# Designing a nanobody against a bacterial cyclic nucleotide-binding domain-containing protein

Target sequence: MIPIDELKKYEILAELDPAELKFLSAMAEATQAREGEVLIQAGLPARTLYILQEGDLMVAFPDGRAITLHKPGGVVGWSALVSPAGYTASVTCLTDCTFVTFSGSELLRLVQRNVAMGTKIMRNISKVLSRRLPFLQEEDRQRLRKGR

Starting nanobody, numbered sequentially along the chain: QVQLVESGGGSVQAGGSLRLSCAASGQISSNYIMGWFRQAPGKEREGVAALLVLFNLGYYADSVKGRFTVSLDNAKNTVYLQMNSLKPEDTALYYCAAAKFFDGETVGREDFKYWGQGTQVTVSA

Predicted structure:
């Protein structure tokens, strides 16, 4: 169980009311991983969505590129919302890390069954994912590449 | 391997509409991003629109937002680009492309591995 006051800080859960946040608080789990631990391995079944609370992650892609993620609220394991799917990147803890986690299938079912809450969550996901499409805006693509 | 074939290009007067189609030879997987790009003579190829297939979410370059709509017909395995209120500056060769969705990665033009041959759109004043 994750406190509502923490959950409401995450962008994908923005603008949810306290009753909606209570459902998510009951679904959410706290997890920890040690420095050097492989949290996500590319190609394995994608079951868990991770929100970083604290620590630094390395995200490694199959083509050999890697990035770091250290901002609280950063999300890895988006493939857990794609059914059936495998993870498309590997994630290793660069420090000891703590996370808020969701079952991807449970979160997807909630989005599909509860129209009011699901619409808010999908809008938030759309906003977060729009930042991953810099090819539509040349200026944003240049900033994202330089800021890695 | 997916093959993409665009159609629906042509000539139209400013203010007109066209619908481009992108037929795929293989099934479009839910973990794909389907993109539309365009290239005018002497200019670099630019992104115009994208569809994140799993979530059925459309995204648009500022220059076309409100005028263009991207969509998918799963039964026909075809992505559409509806282009309304066309302007002469929309004149270009339009390409359909596909990329896989990656956890934690931004998607740039270089991530699109599958491309069609293009369809010409010409908008006269």

All structures and binding effects here are computed estimates, and only experiments could confirm them.

## Aromatic side chains in CDR2 and CDR3

What does F55M do in the binder's CDR2?

Prediction: The modelled interface is about as good as before, so the starting design remains the template, the best design so far. Phe55 lies against the target's Leu81, Met122, Ile125 and Leu129, whereas methionine keeps only Leu81. The contacts do not explain why this costs so little.

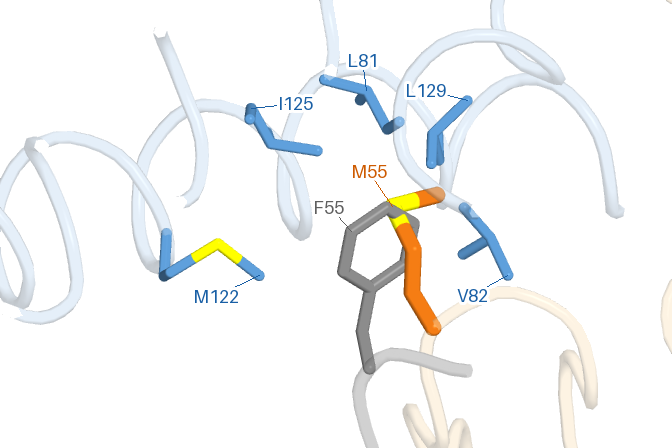
F55M beside target Leu81, Val82, Met122, Ile125 and Leu129, with the old side chain gray, the new one orange and target residues blue. The close-ups each come from a single predicted structure, whose polar contacts are dashed; the description keeps to bonds found in a majority of the models.

How does F101W fare in CDR3?

Prediction: The mutation is predicted to stabilize the complex, and this variant becomes the template. Phe101 touches the target's Trp78 and Leu129. Tryptophan keeps Leu129, while binder Phe55 takes up Trp78 and binder Phe102 reaches target Pro62. The larger ring may help its neighbors settle, although binder Asp103 loses its hydrogen bonds to target Ser79.

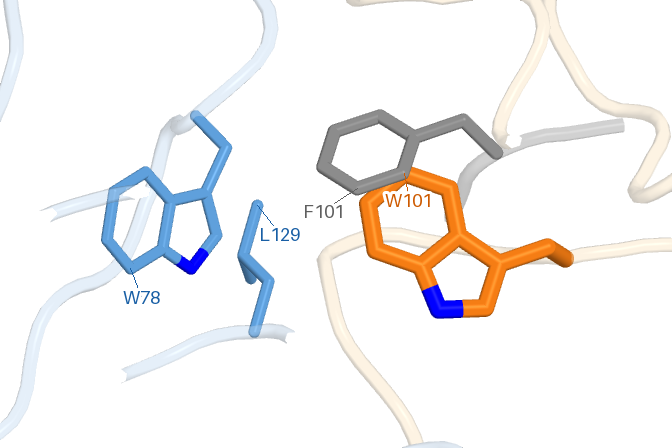
F101W with target Trp78 and Leu129.

## Around the target's Leu133, Pro134 and Phe135

What happens with I33W in CDR1?

Prediction: The modelled interface deteriorates sharply. Ile33 only grazes the target's Leu133 and Phe135. Tryptophan presses against Leu133, but the binder shifts, and its Phe55 leaves target Trp78, Leu81 and Leu129. The ring is probably too bulky for this space.

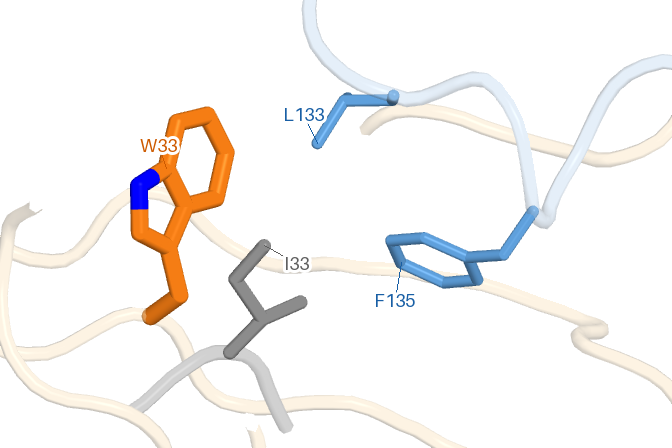
I33W with target Leu133 and Phe135.

What is the effect of F112Y in CDR3?

Prediction: This variant is expected to be a much weaker binder. Phe112 rests on the target's Phe135, but with tyrosine the model finds no reliable binding arrangement. The added hydroxyl may be hard to accommodate in a nonpolar contact.

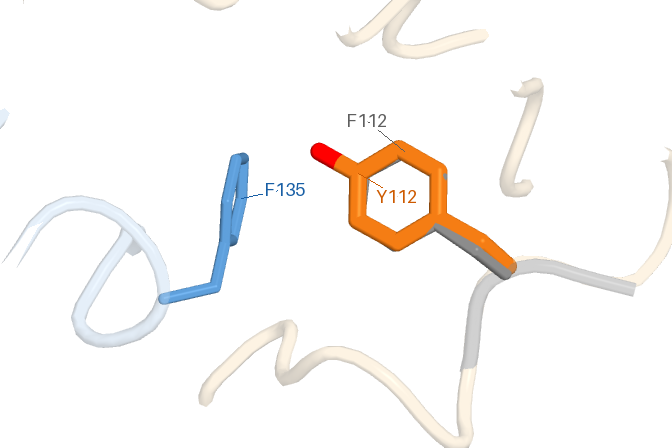
F112Y, overlaid on the template's pose, beside target Phe135.

What follows from S30R/L57T/T106D, one mutation in each CDR?

Prediction: The modelled interaction gets weaker. Unlike Ser30, Arg30 hydrogen-bonds to the backbone of target Ser83. However, Thr57 hardly reaches target Ser126, which Leu57 covered. Asp106 keeps target Pro134 but gives up threonine's contacts with Arg132 and Arg148. These losses may outweigh the new bond, though no mutation can be singled out.

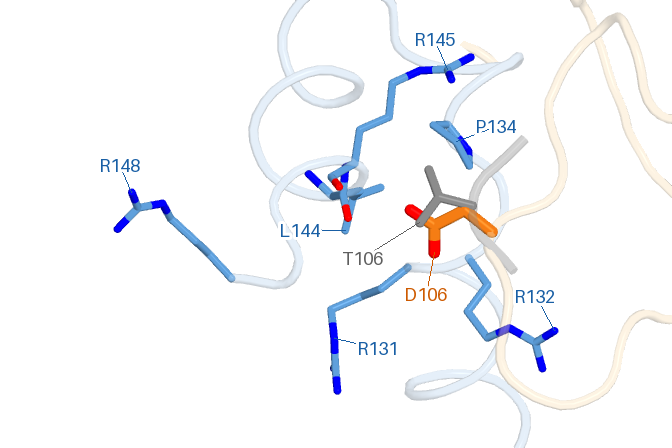
T106D among target Arg131, Arg132, Pro134, Leu144, Arg145 and Arg148.

How does the complex respond to I33N/G108F/F112L, in CDR1 and CDR3?

Prediction: Together they are predicted to destabilize it severely, leaving no trustworthy pose. In the template, all three positions lie near the target's Phe135. Added polarity at 33, added bulk at 108 or the lost ring at 112 could each be responsible.

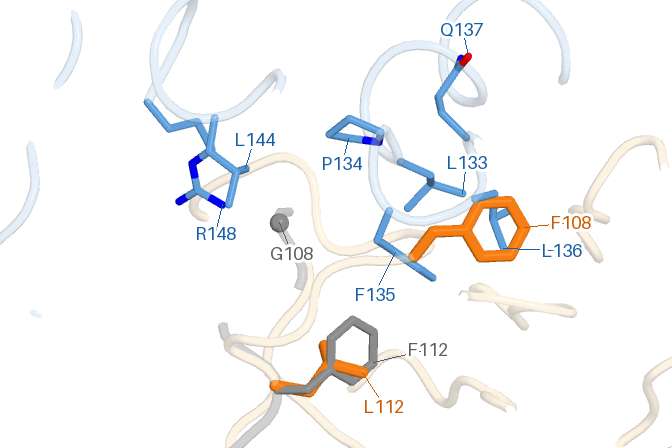
G108F/F112L, overlaid on the template's pose, near target Leu133, Pro134, Phe135 and Leu144.

What about G108R alone?

Prediction: Modelled binding is essentially unchanged, and the template stays. Gly108 skims the target's Phe135, Leu144 and Arg148, and arginine merely brushes Pro134 and Phe135. This position seems to have room for a long, flexible side chain. Binder Asp111 loses a salt bridge to target Arg148 at no evident cost.

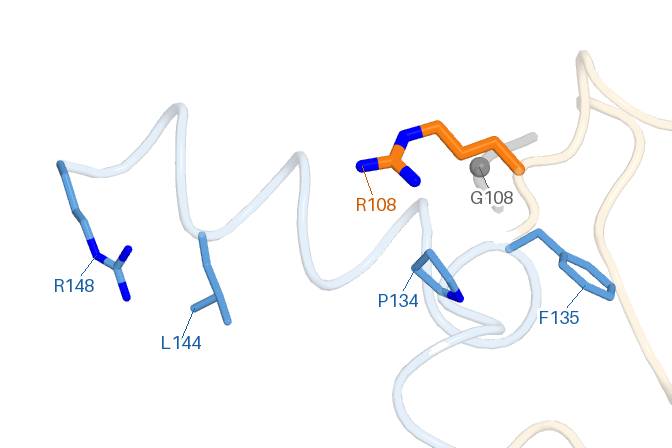
G108R with target Pro134, Phe135, Leu144 and Arg148.

## CDR2 and the surface around the target's Leu129

What does F55Y/F102H/G108E do across CDR2 and CDR3?

Prediction: The combination is predicted to diminish binding. Tyr55 keeps the target's Trp78 and Leu129 but trades Leu81 for Val82. His102 holds target Phe61 and Pro62 without reaching Thr88 as phenylalanine did, and Glu108, like glycine, makes only glancing contact. More polar rings may suit these surfaces less well here, but the effects cannot be separated.

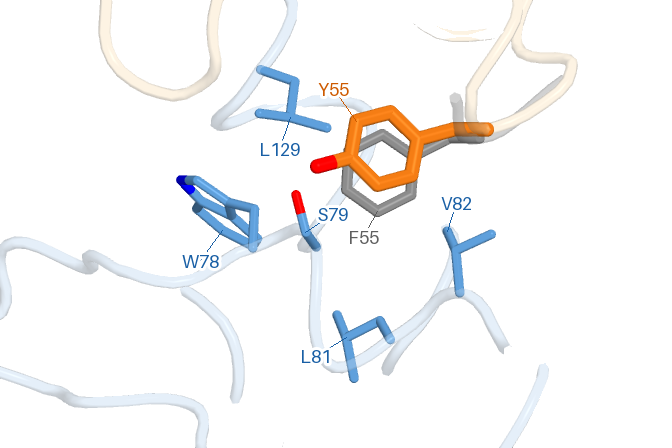
F55Y with target Trp78, Ser79, Leu81, Val82 and Leu129.

How does F55V compare with the template?

Prediction: The modelled interface deteriorates greatly. Phe55 spans the target's Trp78, Leu81 and Leu129, while valine touches only Met122, and binder Leu57 and Phe102 also lose contacts. Since methionine was tolerated in the starting design, this site probably needs hydrophobic reach more than a ring as such.

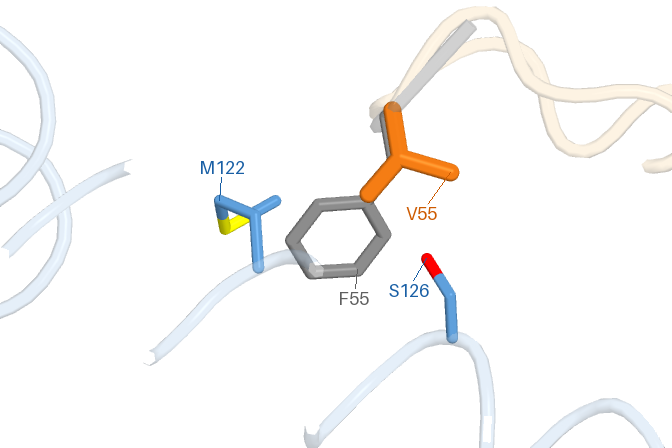
F55V near target Met122 and Ser126, with the template overlaid on the variant's pose.

What does Y59Q bring to CDR2?

Prediction: A much weaker binder is expected. Tyr59 lies along the target's Ser126, Ser130 and Leu133 and hydrogen-bonds to the Ser126 backbone. Glutamine bonds to the Ser126 side chain instead and retains Ser130 and Leu133, but no longer packs against Ser126. A hydrogen bond apparently cannot replace the ring's broad face.

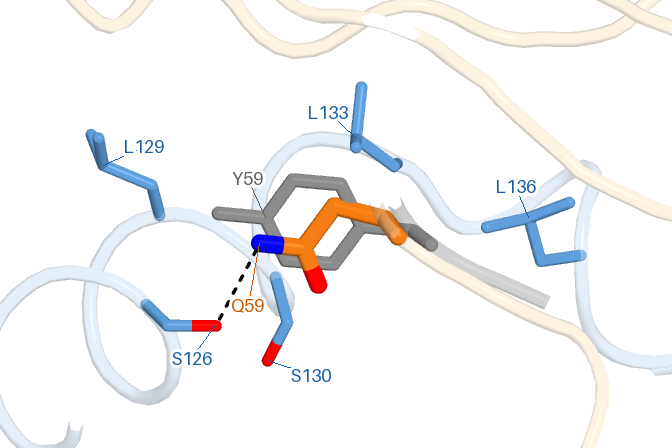
Y59Q with target Ser126, Leu129, Ser130 and Leu133.

And L52M, also in CDR2?

Prediction: The modelled interaction gets weaker. Both side chains contact the target's Leu129 and Leu133, and binder Asp111 loses only the Arg148 salt bridge that seemed dispensable earlier. The contacts offer no clear explanation, though branched leucine may fit more snugly than flexible methionine.

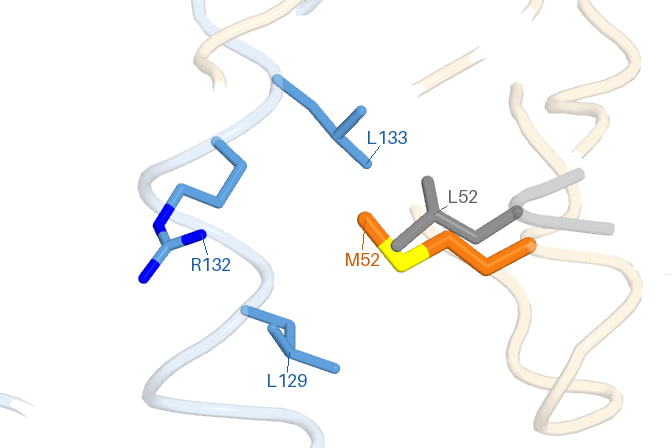
L52M with target Leu129, Arg132 and Leu133.

## The target's Phe61 region and the Ser126 helix

What comes of I33V/F102Y/E105G, in CDR1 and CDR3?

Prediction: The set is predicted to boost binding, and it becomes the template. Val33 sits against the target's Leu133 and Phe135, which isoleucine only grazed. Tyr102 adds target Asp63 to the existing Phe61, Pro62 and Thr88 contacts. Gly105 gives up glutamate's packing on target Phe61 and its salt bridge to Arg65, while binder Asp103 regains hydrogen bonds to target Ser79. A closer overall fit may explain the gain, but credit belongs to the set.

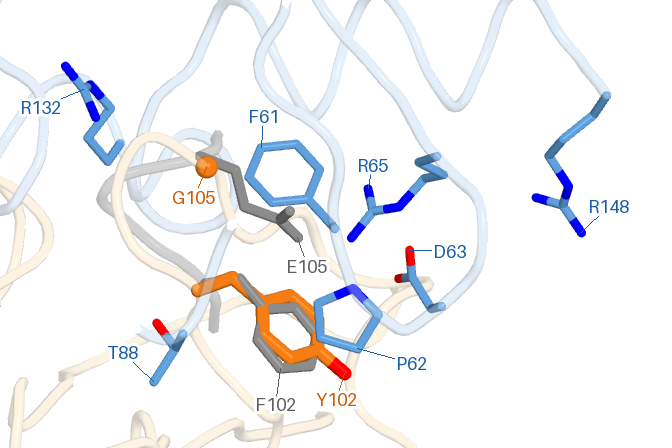
F102Y/E105G with target Phe61, Pro62, Asp63, Arg65, Thr88 and Arg132.

What happens when Y59F removes a hydroxyl from CDR2?

Prediction: The modelled interaction holds steady, and the template keeps Tyr59. Phenylalanine loses the hydrogen bond to the target's Ser126 backbone but still covers Ser126, Leu129, Ser130 and Leu133. Taken with Y59Q, this suggests that the ring matters more than the bond.

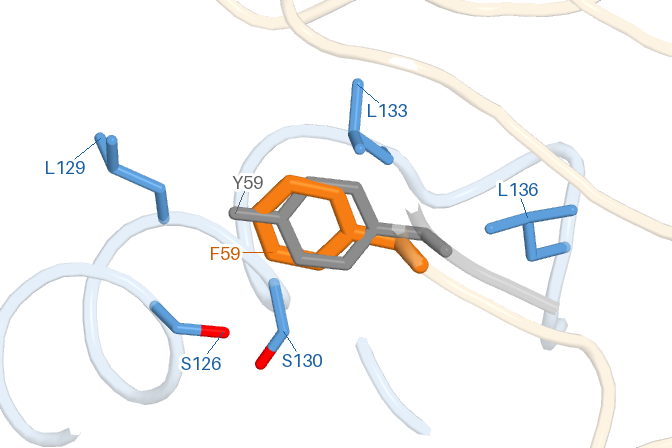
Y59F with target Ser126, Leu129, Ser130 and Leu133.

How does W101N/D103T/G104V affect the middle of CDR3?

Prediction: These mutations are predicted to destabilize the complex greatly. Asn101 hydrogen-bonds to target Asp63 but abandons Trp78 and Leu129. Thr103 keeps a bond to target Thr88 while losing aspartate's bonds to Ser79. Val104 meets target Val59 and Phe61 but lacks glycine's backbone bond to Arg132. Binder Tyr102 also loses much of its packing, so the loop probably rearranges, with no single cause identifiable.

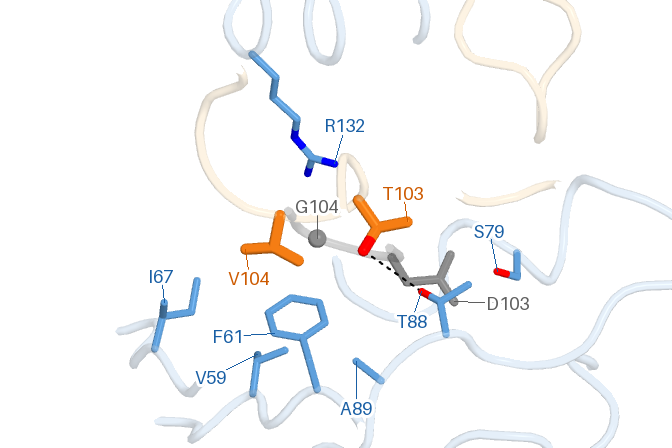
D103T/G104V among target Val59, Phe61, Ser79, Thr88 and Arg132.

What does D111L do later in CDR3?

Prediction: Computed binding is strongly diminished. Asp111 forms a salt bridge with the target's Arg65, and leucine can only lean against that side chain. Binder Leu57 and Tyr59 also lose their packing on target Ser126. With Glu105 already gone, Arg65 may depend on this negative charge.

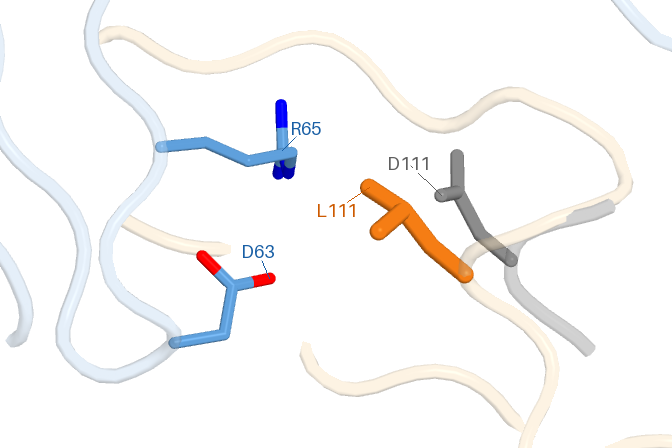
D111L with target Asp63 and Arg65.

How does Y59Q/Y102M/V107Y fare across CDR2 and CDR3?

Prediction: The modelled interface deteriorates. Gln59 hydrogen-bonds to target Ser126 but loses the ring's packing on Ser126 and Leu129. Met102 keeps target Phe61 and gains a backbone bond to Arg132, but lets go of Pro62, Asp63 and Thr88. Tyr107 preserves valine's contacts and adds packing on target Arg132. Y59Q was costly alone in an earlier template, so it probably contributes here.

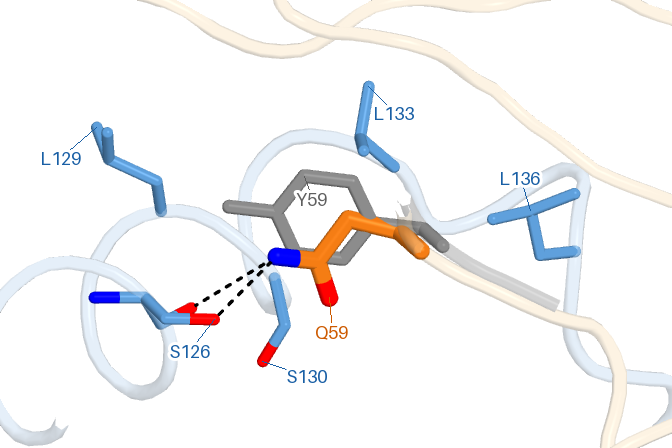
Y59Q in this combination, with target Ser126, Leu129, Ser130 and Leu133.

## The whole interface

The best design carries I33V/F101W/F102Y/E105G. It is expected to be a much stronger binder than the starting nanobody, and its interface is modelled with confidence.

Final sequence: QVQLVESGGGSVQAGGSLRLSCAASGQISSNYVMGWFRQAPGKEREGVAALLVLFNLGYYADSVKGRFTVSLDNAKNTVYLQMNSLKPEDTALYYCAAAKWYDGGTVGREDFKYWGQGTQVTVSA

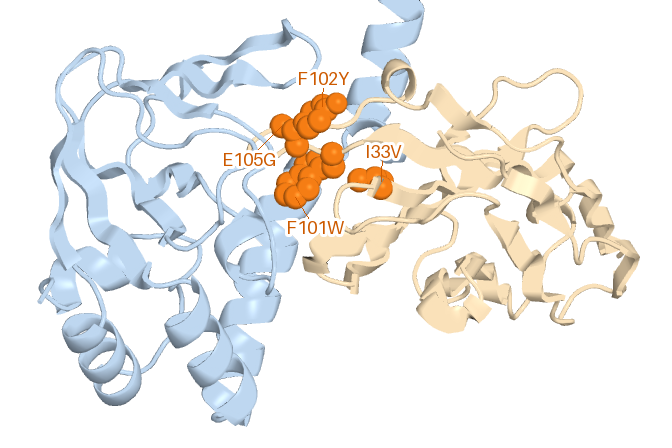
The final complex, with the target pale blue, the binder pale orange and the mutated side chains as orange spheres.

The predictions favor broad hydrophobic cover of the target's Trp78, Leu81 and Leu129, supplied by tryptophan at binder position 101, a large nonpolar side chain at 55 and leucine at 52. Binder position 59 favors an aromatic ring along the Ser126 helix, with the hydroxyl optional. Near target Leu133 and Phe135, the preferred pairing is a compact hydrophobic residue at 33 and phenylalanine at 112.

Among polar contacts, the predictions favor binder Asp111 opposite target Arg65. The best design also places Tyr102 over target Phe61 and Pro62, bonds Asp103 to target Ser79 and Thr88, and joins the backbones of Gly104 and Val107 to target Arg132, though these choices were tested only in combinations.

The models argue against a bulky ring at binder position 33, methionine at 52, a short side chain at 55, glutamine at 59, a nonpolar replacement at 111 and a hydroxyl on the ring at 112.